# Mutations in a minibinder against an XRE-family regulator

The target was a DNA-binding transcriptional regulator of the XRE family, from Pseudomonadota.

Target sequence: MIVENRIKERRKARGLTLKQLAELIGASNQQISHLENGRRRLSVEWMHRIAEALECQPSDLLVEPGKPHDVRERAIIELFREMSEEQQEAFMQAMTALAKLVKLRDEAVVRG

Starting binder: SPNDRALEGLTGEEYERMERRIHRRLLREMIPTIEQILPLLQYLINAAAQMKKRAKAEGRPQHFQDAVAYFLAGVQALKRALKALKRETEGEL

The two are predicted to dock like this:
């Protein structure tokens, strides 16, 4: 069974080739290729070595149900967590009001 | 909807006049909604600018610094777009 992971995605986000990642870790190109494709089991040891080289968390290499998968989704969550409670509230209020505005605009277009 | 039921028996001219009134009312509601959003966006812009400065000073990972910069640029663009939308909406009224 091929198990999906996010190694290739994270490597490309860092601008690294497969060979460059392999060199950083001290692994063969084939080992990294098989890990990226899910043909090689992604052990805890491999997760830590790869995450260290990619400067990310080991959990960033996993595809989990209910977890954000999109780089954009994760970036928004990281930003939100960096906000104070007051800033988080302001963000939520802005998004709520924006949703209302979109509905008003959509209805106005239909009637115009 | 109650408005749909009230449309029974209207002439075509009366119907069009009623539609124009509803349209203008929706546009009028958009103005205070935009005015509610703009100061929140400005607060977030200021917060994001400080977050960007801190992230650089603290040597945070590059992907995070890029995300903060992207967020700041996006909120600034949204503020400009909403200001333009407000002017356009006011011009239609």
């Amino acid at each position: 069974m091929i198990v999906e992971n996010r190694i290739k995605e994270r490597r490309k986000a860092r601008g690294l080739t497969l060979k460059q990642l392999a060199e950083l870790i001290g692994a063969s190109n084939q080992q990294i290729s098989h890990l990226e494709n899910g043909r090689r089991r992604l052990s805890v040891e491999w997760m830590h070595r790869i995450a260290e080289a990619l400067e990310c968390q080991p959990s960033d290499l996993l595809v989990e149900p209910g977890k954000p998968h999109d780089v954009r989704e994760r970036a928004i969550i990281e930003l939100f967590r960096e906000m104070s409670e007051e800033q988080q509230e302001a963000f939520m209020q802005a998004m709520t009001a924006l949703a209302k505005l979109v509905k008003l605009r959509d209805e106005a277009v239909v009637r115009g | 909807s109650p408005n749909d039921r009230a449309l029974e028996g209207l002439t075509g001219e009366e119907y069009e006049r009623m539609e124009r009134r509803i349209h203008r009312r929706l546009l009028r509601e958009m103005i205070p909604t935009i005015e509610q959003i703009l100061p929140l966006l400005q607060y977030l812009i200021n917060a994001a600018a400080q977050m960007k400065k801190r992230a650089k000073a603290e040597g945070r990972p590059q992907h995070f610094q890029d995300a903060v910069a992207y967020f700041l640029a996006g909120v600034q663009a949204l503020k400009r777009a909403l200001k333009a939308l407000k002017r356009e909406t006011e011009g239609e009224l």

Every structure here was modeled, and every binding outcome was predicted from those models rather than measured.

## Trial 1: M30D+I37L

In binder helix 2, Met30 lay against target Leu101, Leu104 and Arg105, and Ile37 against target Ala97, Leu98 and Leu101. Mutating both was expected to hurt badly, so the start remained the working design. The variant could not be placed reliably on the target. A charge beside two leucines was a plausible cause, though the reshaped side chain at 37 may have contributed.

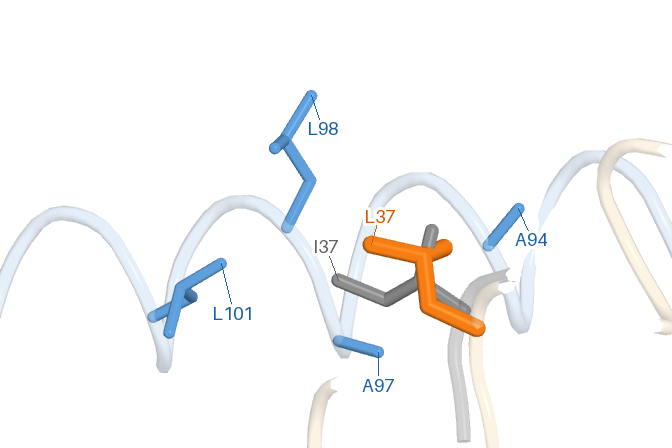
I37L is shown with the old side chain in gray, the new one in orange, and target Ala94, Ala97, Leu98 and Leu101 in blue. Only one of the repeated predictions is pictured each time, with dashes for its possible hydrogen bonds; the description keeps to bonds found in a majority of the models.

## Trial 2: E29F+F71I

Binder Glu29 touched target Leu104, while Phe71, in binder helix 3, sat among target Leu79, Met83 and Phe91. The pair was expected to hurt severely and was dropped. No dependable complex emerged. Isoleucine may have underfilled the ring's hydrophobic site, but neither mutation was tested alone.

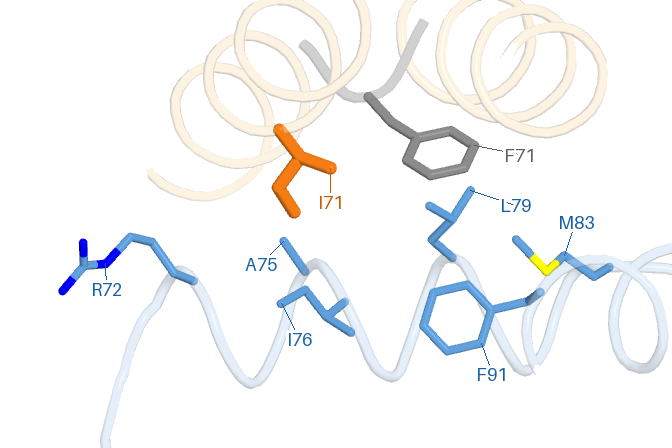
F71I is shown near target Leu79, Met83 and Phe91.

## Trial 3: L44I+L85D

Binder Leu44 rested on target Phe91, and binder Leu85 grazed target Leu101 and Arg105. Expected to hurt, these mutations were not kept. Ile44 still met target Phe91, and Asp85 formed a salt bridge with target Arg105. That bridge may not have repaid the cost of putting two poorer helix formers in place of leucines.

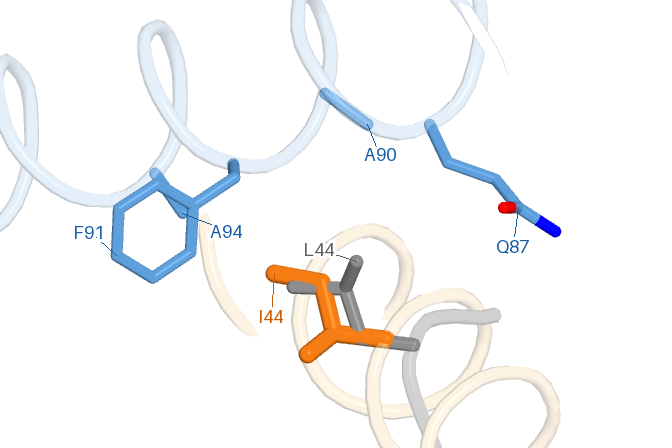
L44I appears with target Gln87, Ala90, Phe91 and Ala94.

## Trial 4: L40G+R60N

Binder Leu40 covered target Ala90, Gln93 and Ala94, and Arg60, in a binder loop, made a salt bridge with target Glu82. This combination was expected to hurt greatly and was discarded. The modeled placement was too uncertain to give contacts. Glycine removes packing and loosens helices, and asparagine lacks arginine's charge and reach, so either could have been responsible.

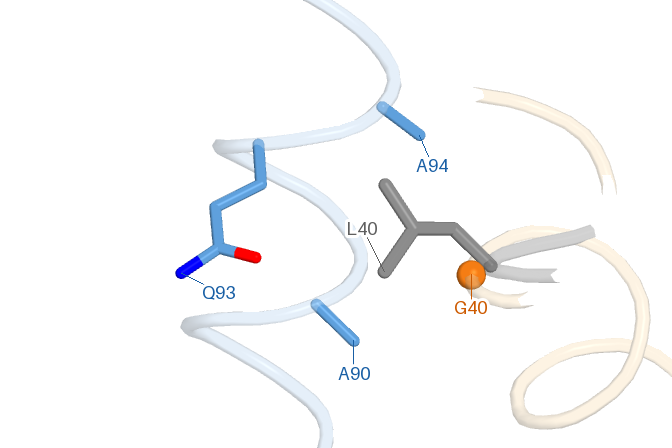
L40G, laid onto the earlier design's pose, faces target Ala90, Gln93 and Ala94.

## Trial 5: L41F+R60K

Binder Leu41 only brushed target Ala94, while binder Arg60 paired with target Glu82. Together the mutations were expected to hurt, and the working design stood. Phe41 settled against target Ala94, Lys60 kept the salt bridge, and binder Leu85 gained packing with target Arg105. However, binder Ile37, Leu40 and Met51 lost target Leu98, Ala90 and Glu82, respectively. The larger ring may have nudged helix 2 out of its seat.

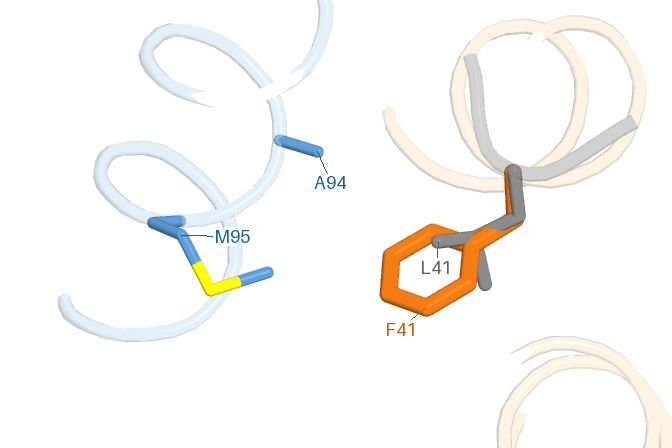
L41F is drawn beside target Ala94 and Met95.

## Trial 6: E19Y

Glu19, in binder helix 2, formed a salt bridge with target Arg111. Tyrosine there was expected to hurt and was not adopted. It lay against the arginine instead, which suggested that a bulky ring was a poor substitute for a polar interaction at this spot.

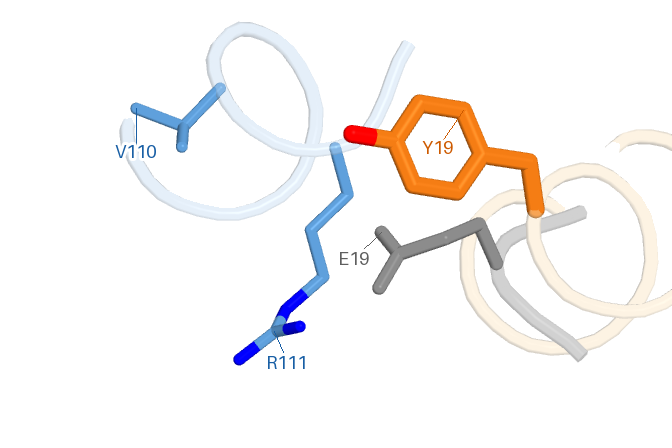
E19Y is shown next to target Val110 and Arg111.

## Trial 7: I34L+A67G

Binder Ile34 contacted target Leu101, and binder Ala67 lay just within reach of target Ala75 and Leu79. The pair was expected neither to help nor to hurt and was left out. Leu34 held the same contact, and Gly67 grazed only target Ala75. Binder Thr33 and Leu82 picked up target Ala97 and Leu101, respectively. Small gains and losses may have canceled.

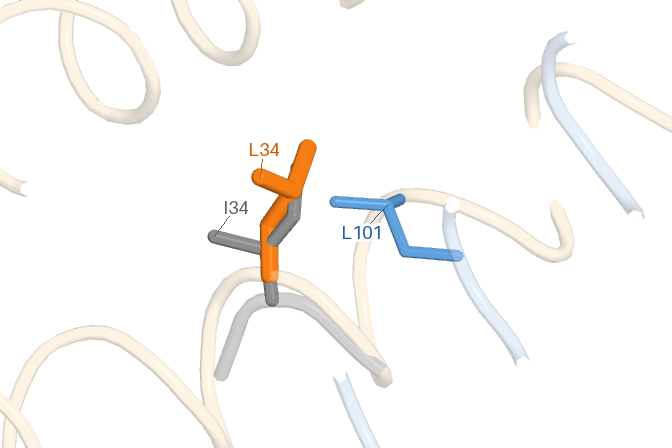
I34L appears beside target Leu101.

## Trial 8: A47T

Ala47, in binder helix 2, sat against target Gln87. Threonine was expected to make little difference, so alanine stayed. Thr47 kept the contact and added a hydrogen bond to the glutamine. Such a bond may gain little when it merely replaces bonds to water.

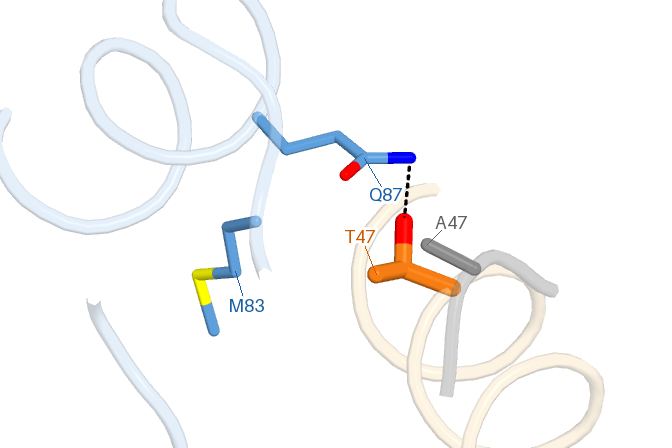
A47T is drawn with target Met83 and Gln87.

## Trial 9: Y43F+Q50R

In binder helix 2, Tyr43 leaned on target Gln87 and Ala90, while Gln50 had no consistent partner. Binding was expected to stay about level, and neither mutation was retained. Phe43 touched target Glu86, Gln87 and Ala90, and Arg50 only skimmed that glutamine. The tyrosine hydroxyl appeared dispensable.

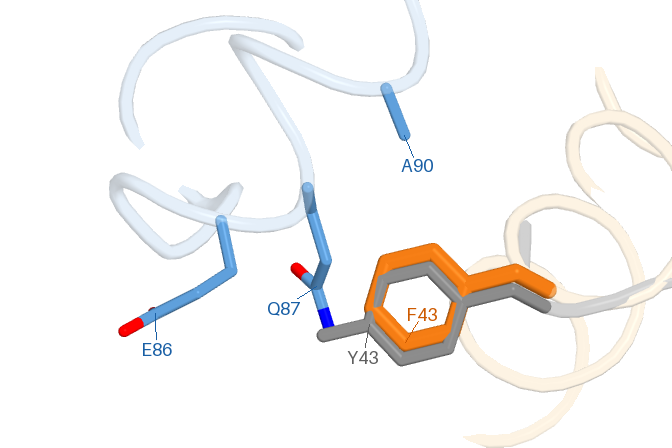
Y43F is shown with target Glu86, Gln87 and Ala90.

## Trial 10: E19Y+L40V

Binder Glu19 paired with target Arg111, and binder Leu40 spanned target Ala90, Gln93 and Ala94. Replacing both was expected to hurt sharply, and the variant was set aside. It found no reliable position on the target. Because E19Y alone had cost less, the shorter, branched valine probably added damage, consistent with trial 4.

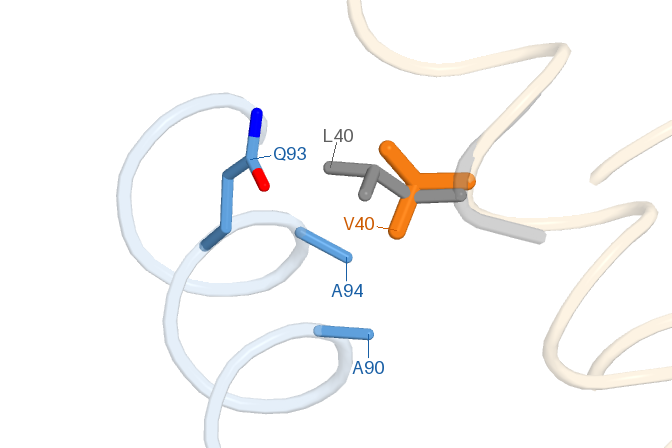
L40V appears opposite target Ala90, Gln93 and Ala94.

## Trial 11: Y43N+A67W

Binder Tyr43 met target Gln87 and Ala90, and binder Ala67 lightly touched target Ala75 and Leu79. These mutations were expected to hurt a great deal and were rejected. Asn43 scarcely reached the tyrosine's partners. Trp67 pressed against target Arg72, Ala75 and Ile76, while binder Phe64 lost target Glu82. Tryptophan may have displaced helix 3, although thinner packing at 43 could also have mattered.

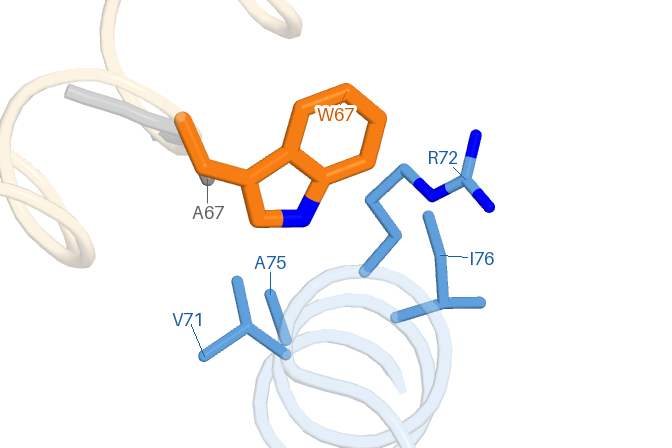
A67W is shown near target Val71, Arg72, Ala75 and Ile76, with the old binder laid onto the new pose.

## Trial 12: E19N

Binder Glu19 was the salt-bridge partner of target Arg111. Asparagine was expected to help, and it entered the working design. Asn19 lay against that arginine and hydrogen-bonded to its backbone. Binder Asp4, in helix 1, took over the salt bridge, binder His23 also reached the arginine, and binder Asn3 hydrogen-bonded to target Glu107. Unlike tyrosine, a compact amide apparently supported a wider polar network.

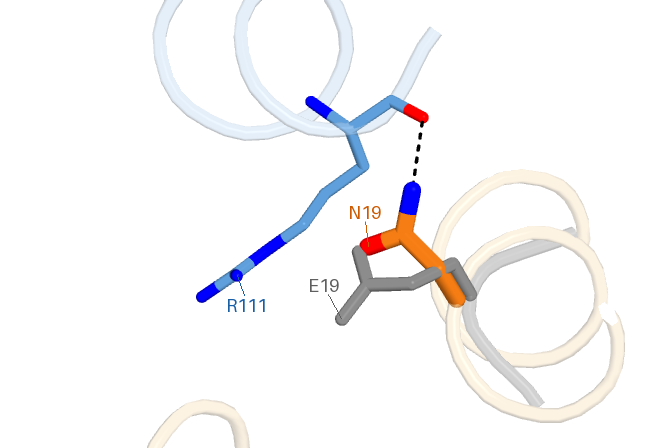
E19N is drawn beside target Arg111.

## Trial 13: P32A+Y43V

Pro32, within binder helix 2, had no lasting target contact, and binder Tyr43 now touched target Glu86, Gln87 and Ala90. The pair was expected to help and was carried forward. Ala32 stayed off the interface, and Val43 met only target Ala90. Binder Thr33 gained target Ala97 and binder Val68 gained target Leu79, while binder Leu44 lost target Ala90. Removing a proline may have regularized the helix, but valine's share could not be separated.

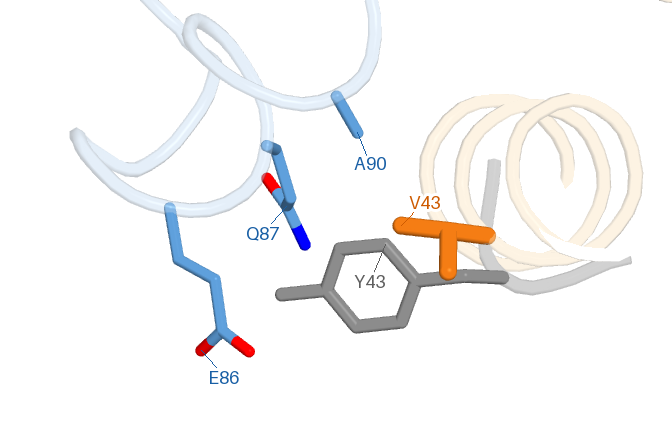
Y43V appears with target Glu86, Gln87 and Ala90.

## Trial 14: H63Y+Y70G

In binder helix 3, His63 touched target Val71, and Tyr70 had no stable target partner. Expected to help, both mutations joined the working design. Tyr63 stretched across target Val71, Arg74, Ala75 and Glu78 and hydrogen-bonded to the glutamate, which also gained a salt bridge from binder Arg60. Gly70 stayed clear of the target, and binder Val68 lost target Leu79. The ring and hydroxyl of Tyr63 offered a plausible explanation, though Y70G may have contributed indirectly.

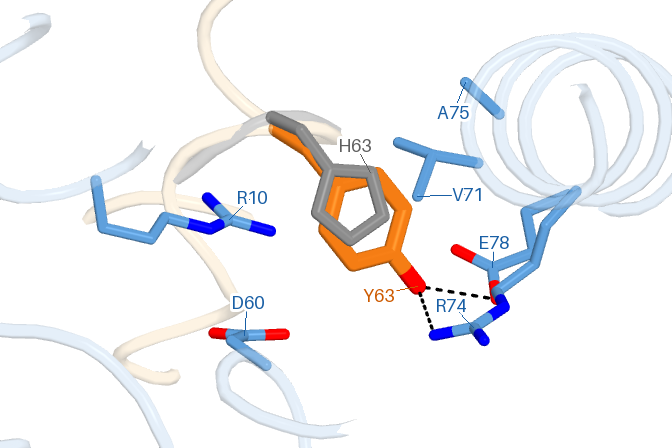
H63Y is shown near target Val71, Arg74, Ala75 and Glu78, with the old binder laid onto the new pose.

## Trial 15: K83E

Lys83, in binder helix 3, made no persistent contact with the target. Reversing its charge was expected to change little, and lysine remained. Glu83 found no partner either, so the position was probably too remote to matter.

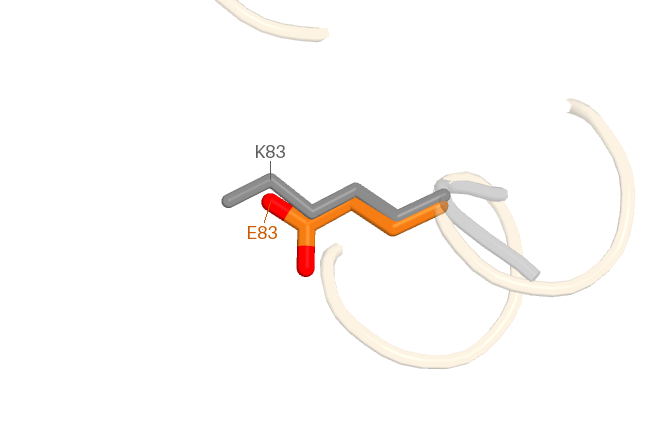
K83E is shown with no target residue close enough to draw.

## Trial 16: R54F

Arg54, in binder helix 2, formed a salt bridge with target Glu82. The expected effect of phenylalanine was roughly neutral, and it was not kept. Phe54 did not engage the target, and binder Phe64 lost target Glu82, while binder Met51 gained target Met83. The bridge may have been redundant, since binder Arg60 paired with the same glutamate.

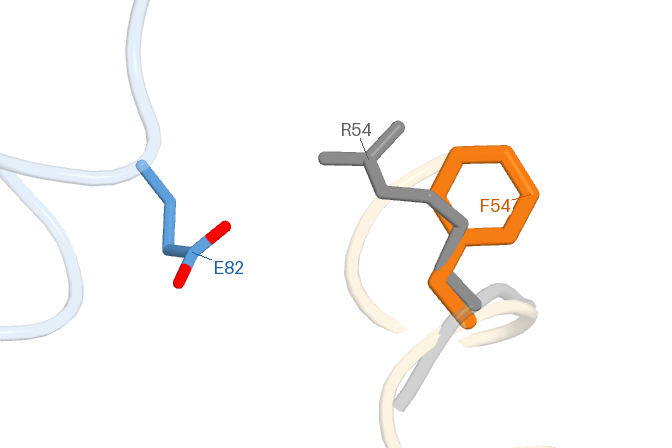
R54F is drawn near target Glu82.

## Trial 17: D4V+E29D

Binder Asp4 bridged to target Arg111, and binder Glu29 rested on target Leu104. Neither help nor harm was expected from the pair, which left the working design unchanged. Val4 lost the bridge, and Asp29 kept the leucine contact. Binder Asn3 lost its hydrogen bond to target Glu107, but binder Asn19 gained one to target Arg111, perhaps compensating.

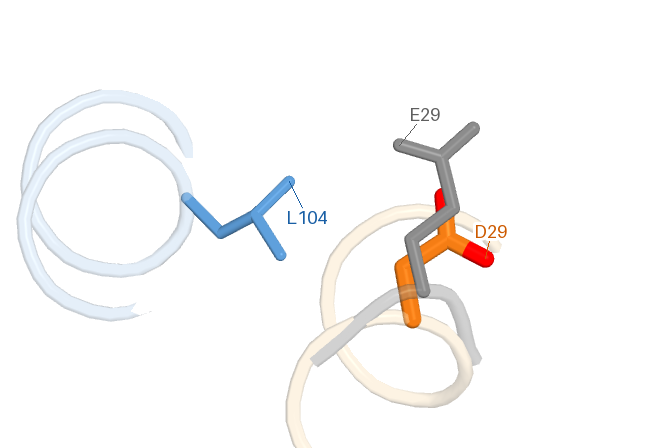
E29D appears beside target Leu104.

## The final design: E19N+P32A+Y43V+H63Y+Y70G

The working design from trial 14 ranked highest and was predicted to bind far better than the start, with a confidently modeled interface.

Final binder: SPNDRALEGLTGEEYERMNRRIHRRLLREMIATIEQILPLLQVLINAAAQMKKRAKAEGRPQYFQDAVAGFLAGVQALKRALKALKRETEGEL

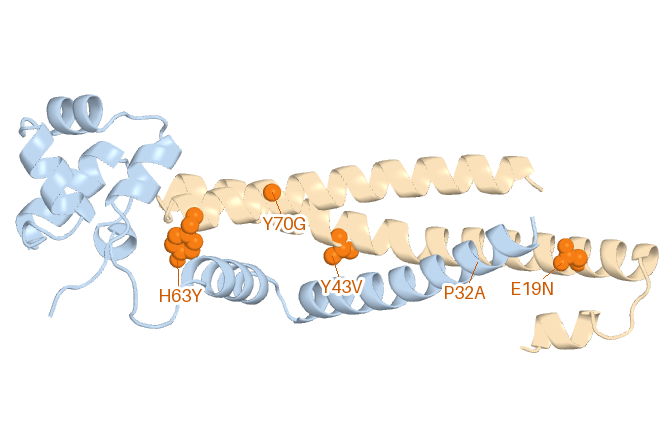
The final complex is shown with the target in pale blue, the binder in pale orange, and side chains that differ from the start as orange spheres.

## What this target wants from a binder

The predictions favored a long hydrophobic strip against the target's helices. Binder Met30, Ile34 and Ile37 gathered around target Leu101, binder Leu40 covered target Ala90 and Ala94, and binder Leu44 and Phe71 met target Phe91. Leucine was tolerated at binder position 34, as were phenylalanine and valine at 43.

At the ends, the models favored polar partners: a small amide at binder position 19 for target Arg111, and binder Arg60 for target Glu78 and Glu82. They also favored tyrosine at binder position 63 and alanine over proline at 32, though each was tested only in a pair.

The changes to avoid in the binder were tyrosine at 19 and, on evidence from pairs, smaller side chains at 40 or 71, aspartate at 30 or 85, and large rings at 41 or 67. An added hydrogen bond or salt bridge did not by itself ensure better predicted binding.